Student: The target is a PRC domain containing protein from Streptomyces: MTENPWTFGADCGHLPGTDLTGWDVEAADGHIGTVAEHSDEAGDVHLVVDAGAWIFGKLLVPAGAVARFDARRRTLCLSLTKEQVKDAPQFLPDRDLADRQYREDVAAYYRMALDSCP

The starting nanobody is: QVQLQESGGGLVQAGGSLRLSCAASAATSIVKNMGWYRQAPGKERAAAAAAARHVGGKAADSVKGRFTISRDNAKNTVYLQMNSLKPEDTAVYYCAAQIGSTTEDDYWGQGTQVTVSS

Folding the sequences together gives this model.
């Protein structure tokens, strides 16, 4: 089960127990936003990222999409571009997290997008 | 210059139906998320529904079961089917689209009035 999107990857430098709220989130080509909330629950590890400059600026980012922790800068780094992150399924304000189909759609999208990275 | 062309608003009695449509014209980049916001008198503009390019659409919980969003990617067009309309659905409905990679590529329509009489 090497493709669980709801867990941090082994090599990302995850810091268990750290409150990630307020950390910056950066794509390969620049800043996306900040962590608004996150879950460390096993099988459901994710970030909700506030990219407030975008029209649909709330993002559900599965932990498996995080490539690296940069503790010195309090930054989570994604290997995806801003364009790829912006193309992810919309997170609505009514909180779609309980919707299993939505979570599966997000996981499938990020798996596909990570496979397309040069 | 990208334009969002909205249509389908109007006056309808409670329990009735309307279908809104919005076409993104002159887009030279992929149209990512498309959706609908609404703003009732005295309220903040709020997301009503969104459709991602890769998956089907999702309506907000407040209108779940009554509104259905659908999308024709070949025409860069999004539709909002509104059934069982209530007076509280009275609002200006704005089409929104994310095109390109940054915030300067996010677009709003000029809005269409939906009025539901009791």

Tutor: Every structure here, like every gain, loss or neutral effect, is a computational estimate rather than a measurement.

Student: In the binder's CDR3, Gln98 rests against target Phe56 and Lys86, and Gly100 grazes that lysine. If we make Gln98Asp and Gly100Asp, do we lose affinity?

Tutor: Yes, predicted affinity falls sharply. No reliable bound structure emerges to show why, and the starting design remains the current lead.

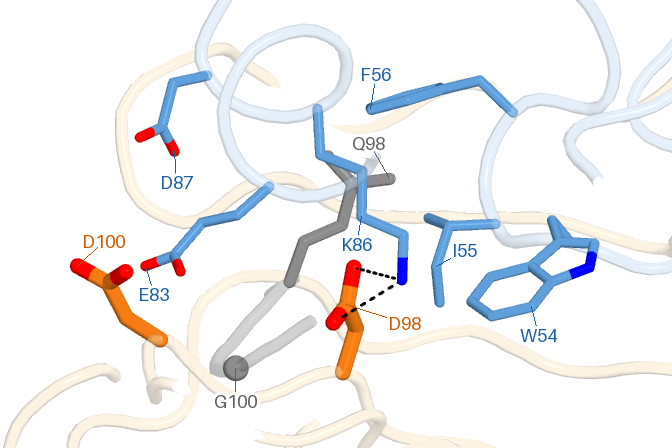
Gln98Asp and Gly100Asp, with old side chains gray, new ones orange, and target residues, including Phe56 and Lys86, blue. In every panel, a dashed line is a polar contact in that particular model; a bond that most other predictions lack is treated as absent in the text.

Student: In CDR2, Val55 touches target Pro89 and Asp105, while Lys58 meets target Leu92 and Asp96 and pairs with Asp99. Is a Val55Thr, Lys58Gln and Gly100Asp variant worse at binding?

Tutor: Yes, it is predicted to be far worse. Its placement is uncertain, and no single replacement can be blamed.

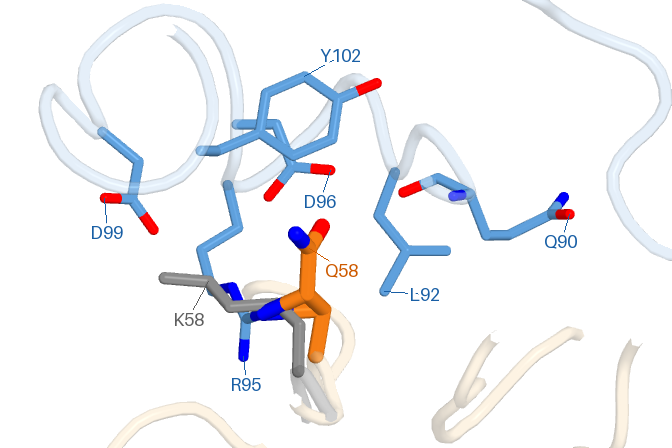
Lys58Gln with target Leu92, Asp96 and Asp99.

Student: CDR1's Lys32 lies against target Glu83, Lys86 and Asp87, forming a salt bridge with Glu83. Do Lys32His, Lys58Gln and Gln98Asp disrupt association?

Tutor: No, modelled association is strongly promoted, and this becomes the current lead. His32 hydrogen-bonds to target Asp87, Gln58 to target Gln90's backbone, and Asp98 to target Gln90 and Ile55's backbone. These bonds may outweigh the lost salt bridges. Two of the replacements also appear in the earlier setbacks, so context matters.

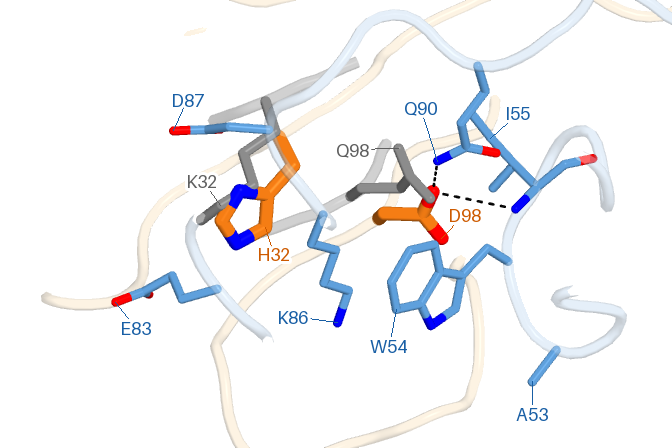
Gln98Asp and Lys32His with target Ile55, Asp87 and Gln90.

Student: CDR2's His54 hydrogen-bonds to target Asp87 and touches Tyr109 and Met112, while Gly56 skims target Asp105. Do His54Tyr and Gly56Arg cost affinity?

Tutor: Yes, computed affinity drops steeply. Tyr54 hardly reaches target Asp87, and Arg56 only brushes target Gln101 and Asp105. Tyrosine may be too large for histidine's niche.

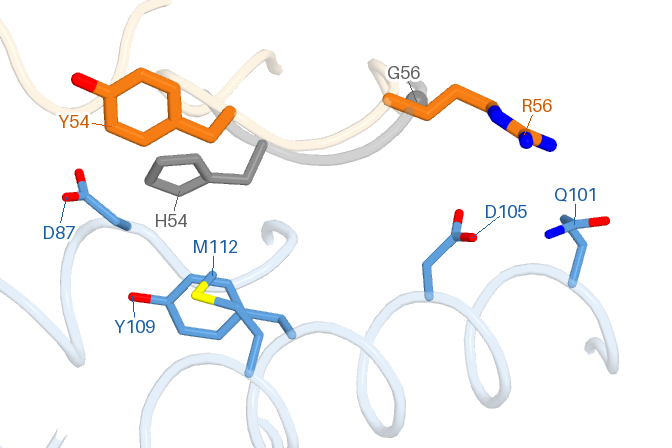
His54Tyr and Gly56Arg with target Asp87, Asp105 and Tyr109.

Student: CDR2's Ala52 touches target Pro89, and Gly100's backbone bonds to target Lys86. Is binding worse with Ala52Trp and Gly100Asp?

Tutor: No, predicted binding is better, and both carry forward. Trp52 spreads across target Phe56, Pro89 and Gln90, while Asp100 keeps the backbone bond. An aromatic ring plausibly covers surface that alanine leaves open.

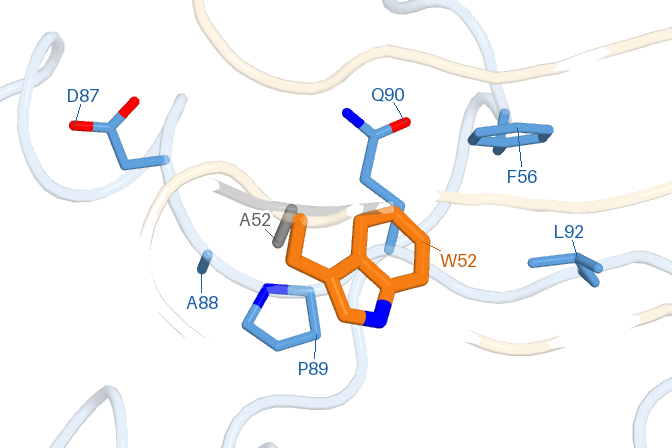
Ala52Trp with target Phe56, Pro89 and Gln90.

Student: CDR1's Asn33 hydrogen-bonds to the target backbone at Lys86 and Ala88, and CDR3's Asp106 touches target Ile55. Do Asn33Phe and Asp106Glu disrupt association?

Tutor: Yes, severely in the prediction, which yields no dependable complex. Phenylalanine's side chain cannot make asparagine's hydrogen bonds, a possible cause.

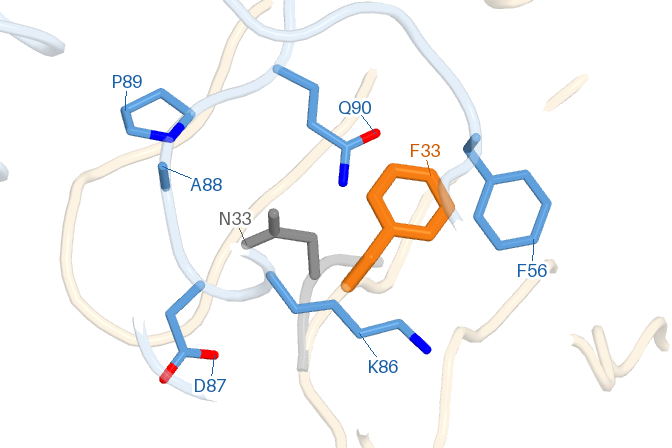
Asn33Phe with target Lys86, Asp87 and Ala88.

Student: Binder His32 bonds to target Asp87, and Trp52 covers target Phe56, Pro89 and Gln90. If we make His32Asp and Trp52Tyr, do we lose affinity?

Tutor: Yes, a large loss is predicted. Asp32 sits near target Asp87, and the negative charges probably repel. Tyr52 loses target Phe56 but bonds to Gln90's backbone.

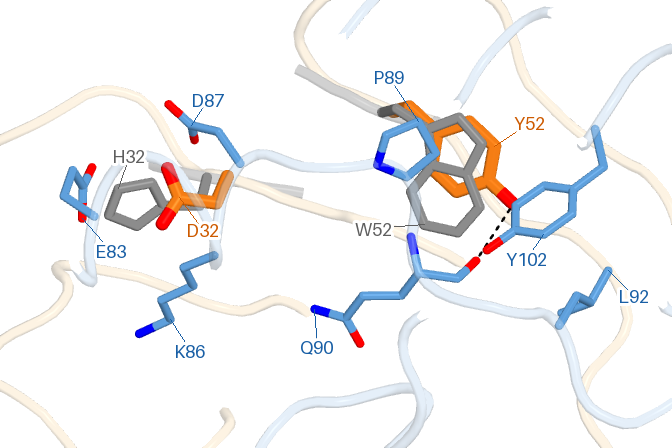
Trp52Tyr and His32Asp with target Asp87, Pro89 and Gln90.

Student: Binder Gly56 scarcely meets target Asp105, and CDR3's Tyr107 has no lasting contact. Is the Gly56Arg and Tyr107Ser variant worse than the current lead?

Tutor: No, it is expected to bind better, and both are kept. Arg56 lies against target Gln101 and forms a salt bridge with Asp105, while Ser107 stays unengaged. The charge pair probably helps, which casts suspicion on His54Tyr in the earlier Gly56Arg trial.

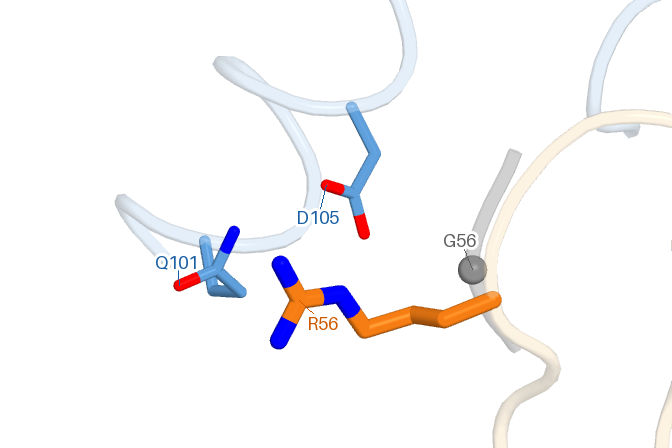
Gly56Arg with target Gln101 and Asp105.

Student: With binder His54 bonded to target Asp87 and Arg56 paired with target Asp105, do His54Arg and Arg56Tyr disrupt association?

Tutor: Yes, computed association suffers greatly. Arg54 pairs with target Asp87 but misses Met112, and Tyr56 finds no steady partner. The new salt bridge apparently cannot repay those losses.

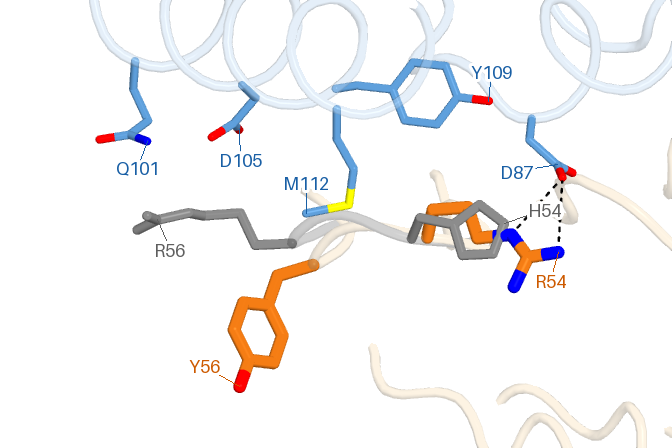
His54Arg and Arg56Tyr with target Asp87, Asp105 and Met112.

Student: CDR1's Gly35 grazes target Ile55 and Phe56, while Asp98 bonds to target Ile55 and Gln90. Do Gly35Tyr and Asp98Lys lower affinity?

Tutor: Yes, predicted affinity plunges. Tyr35 reaches target Phe56 and Gln90, but binder Ala50 and Trp52 lose that phenylalanine, suggesting crowding. Lys98 trades aspartate's hydrogen bonds for one to target Ala53's backbone.

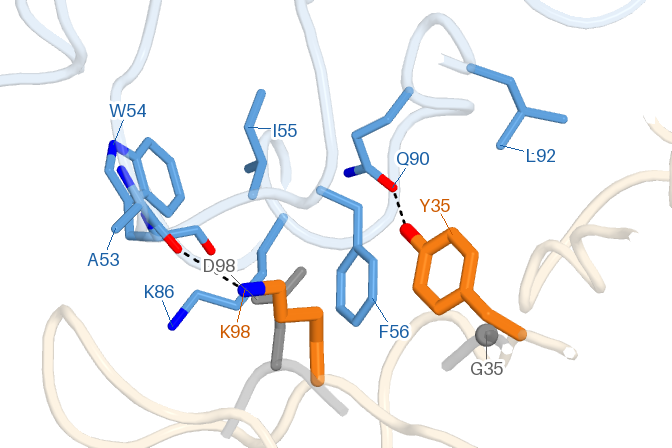
Asp98Lys and Gly35Tyr with target Ala53, Phe56 and Gln90.

Student: CDR1's Ile30 only brushes target Glu83. Is binding worse with Ile30Phe, Gly35Ala and Arg56Thr?

Tutor: Yes, modelled binding is worse. Phe30 makes no stable contact, Ala35 touches target Phe56, and Thr56 hardly reaches target Asp105. Losing that salt bridge, and binder Arg53's with target Asp87, may explain it.

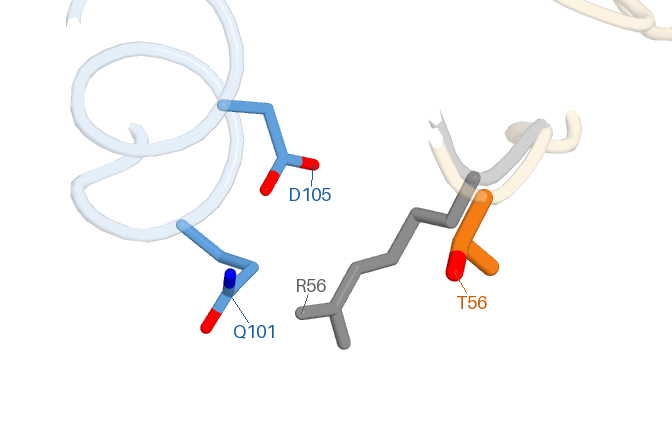
Arg56Thr with target Gln101 and Asp105.

Student: Binder Asn33 and Asp98 both bond to the target's backbone, whereas CDR3's Glu104 has no regular partner. Do Asn33Arg, Asp98Gly and Glu104Asp disrupt association?

Tutor: Yes, heavy disruption is predicted, with no trustworthy bound arrangement. Replacing two hydrogen-bonding anchors together is a plausible cause.

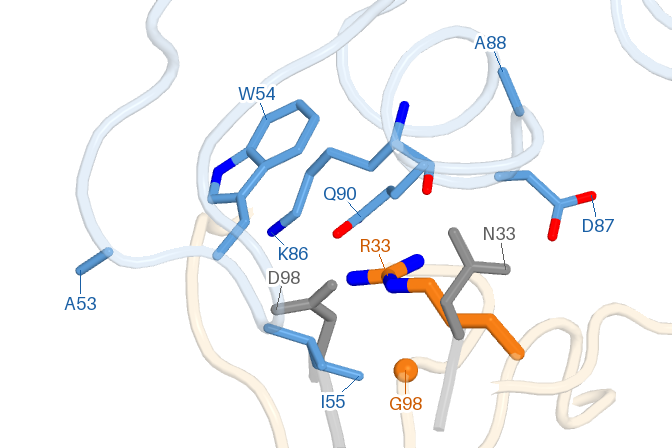
Asn33Arg and Asp98Gly with target Ile55, Lys86 and Ala88.

Student: The backbone of CDR2's Ala59 bonds to target Arg95, and Asp106 rests on target Ile55. If we make Ala59Asp and Asp106Pro, do we lose affinity?

Tutor: Yes, computed affinity falls a long way. Asp59 loses the bond, and Pro106 merely skims target Ala53 and Ile55. Proline's rigidity may also distort CDR3.

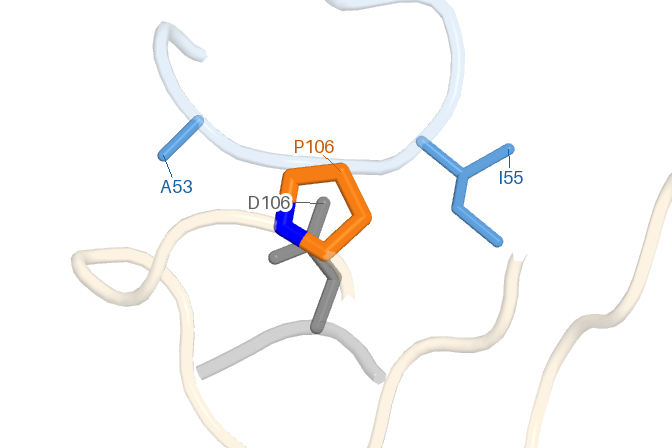
Asp106Pro with target Ala53 and Ile55.

Student: Binder Asn33 holds target Lys86 and Ala88, near Trp52 on target Pro89. Is the Asn33Arg and Trp52Thr variant a worse binder?

Tutor: Yes, far worse by prediction. Arg33 bonds instead to the target backbone at Ile55 and Phe56, close to positive Lys86, while Thr52 shifts to target Asp87. Repulsion and lost aromatic packing could both contribute.

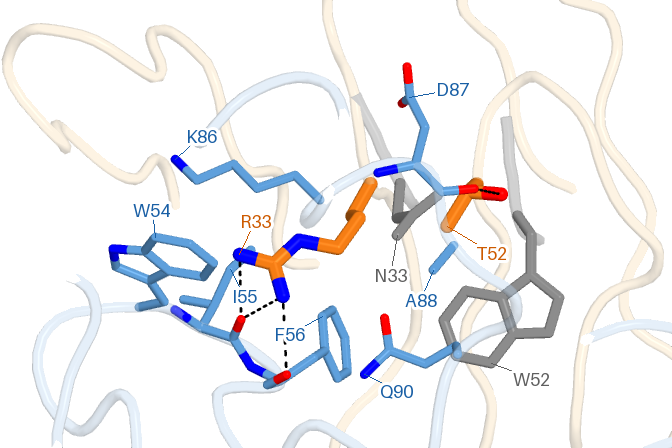
Asn33Arg and Trp52Thr with target Phe56, Lys86 and Asp87.

Student: CDR2's Ala50 touches target Phe56, and CDR3's Ala96 and Asp106 touch target Ile55. Do Ala50Ser, Ala96Gly and Asp106Tyr disrupt association?

Tutor: Yes, modelled association is much weaker, and the binder cannot be placed reliably. These replacements may spoil the fit around that hydrophobic pair.

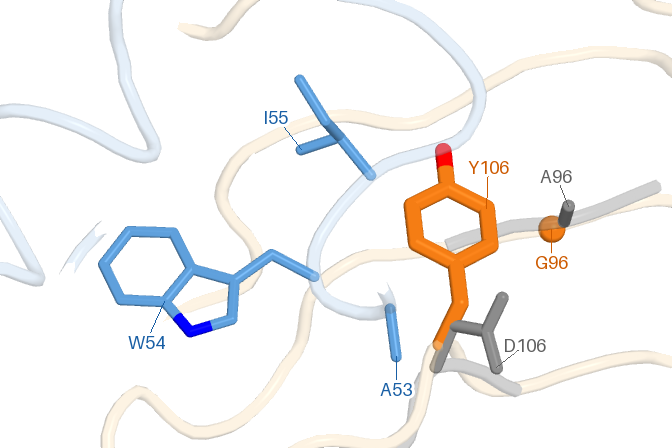
Asp106Tyr and Ala96Gly with target Trp54 and Ile55.

Student: Binder Gln58 leans on target Tyr102, and CDR3's Ser101 grazes target Lys86. Do Gln58Lys and Ser101Arg cost affinity?

Tutor: No, predicted affinity is about the same, so the current lead stands. Lys58 forms salt bridges with target Asp96 and Asp99, and Arg101 with target Glu83, while binder Asp61 loses one with target Arg95. Competition from water may limit what the new pairs add.

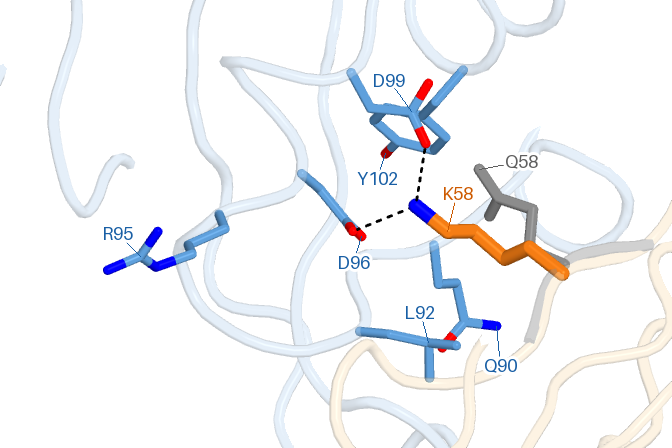
Gln58Lys with target Asp96, Asp99 and Tyr102.

Student: Binder Trp52 spans target Phe56, Pro89 and Gln90, and Ala96 meets target Ile55. Is binding worse with Trp52Tyr and Ala96Glu?

Tutor: No, computed binding is comparable, and the current lead stays. Tyr52 covers target Pro89 and bonds to Gln90's backbone, while Glu96 still touches target Ile55. Tyrosine seems an adequate ring here, pointing to His32Asp in the earlier Trp52Tyr trial.

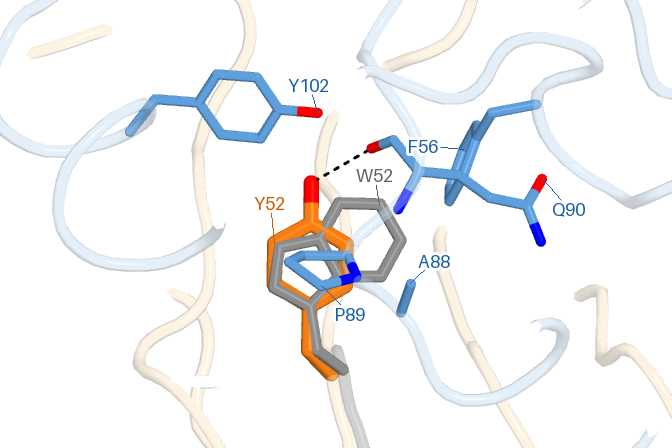
Trp52Tyr with target Phe56, Pro89 and Gln90.

Student: Binder Gly35 lightly touches target Ile55 and Phe56, and Asp106 sits against that isoleucine. Do Gly35Glu and Asp106Tyr disrupt association?

Tutor: Yes, predicted association is badly disrupted, leaving no credible structure to inspect. Charge and bulk beside the hydrophobic pair may be responsible.

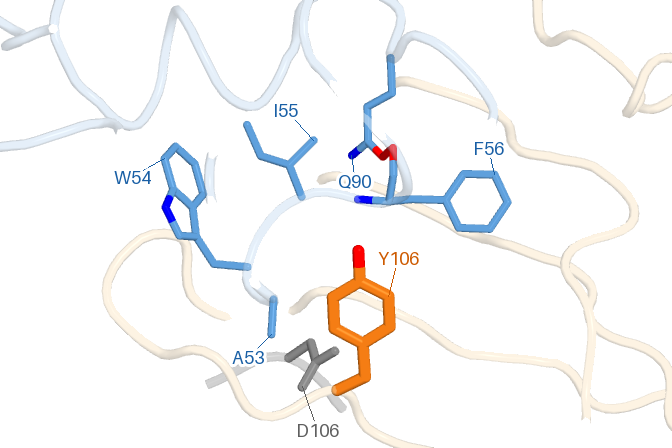
Asp106Tyr with target Trp54, Ile55 and Phe56.

Student: Which design comes out best overall?

Tutor: The one carrying Lys32His, Ala52Trp, Gly56Arg, Lys58Gln, Gln98Asp, Gly100Asp and Tyr107Ser. It is predicted to bind far better than the start, with a confidently modelled interface. Its sequence is: QVQLQESGGGLVQAGGSLRLSCAASAATSIVHNMGWYRQAPGKERAAAAAAWRHVRGQAADSVKGRFTISRDNAKNTVYLQMNSLKPEDTAVYYCAADIDSTTEDDSWGQGTQVTVSS

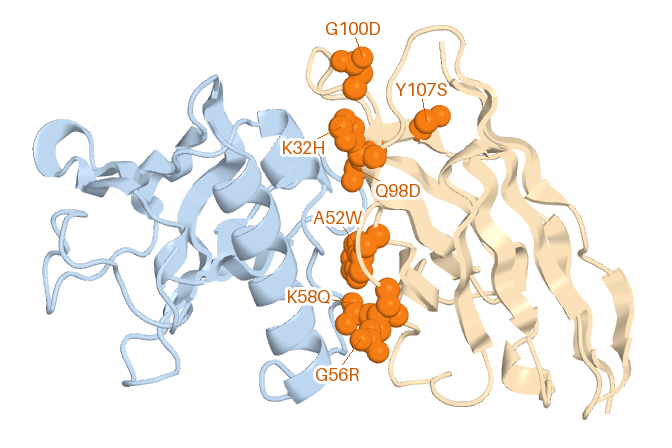
The final complex, with the target pale blue, the binder pale orange, and side chains that differ from the start as orange spheres.

Student: What does this target want from a binder?

Tutor: The predictions favor well-placed hydrogen bonds: histidines at binder positions 32 and 54 for target Asp87, asparagine at 33 for the target backbone at Lys86 and Ala88, and aspartate at 98 for target Ile55 and Gln90. They also favor an aromatic ring at 52 over target Pro89, and arginine at 56 opposite target Asp105. Around target Ile55 and Phe56, they favor keeping binder Gly35, Ala50 and Asp106.

They disfavor an acid at 32, bulk at 33 or 35, and tyrosine or proline at 106, while extra salt bridges from 58 and 101 bring no clear gain. Because every trial combines replacements, each of these preferences remains an inference.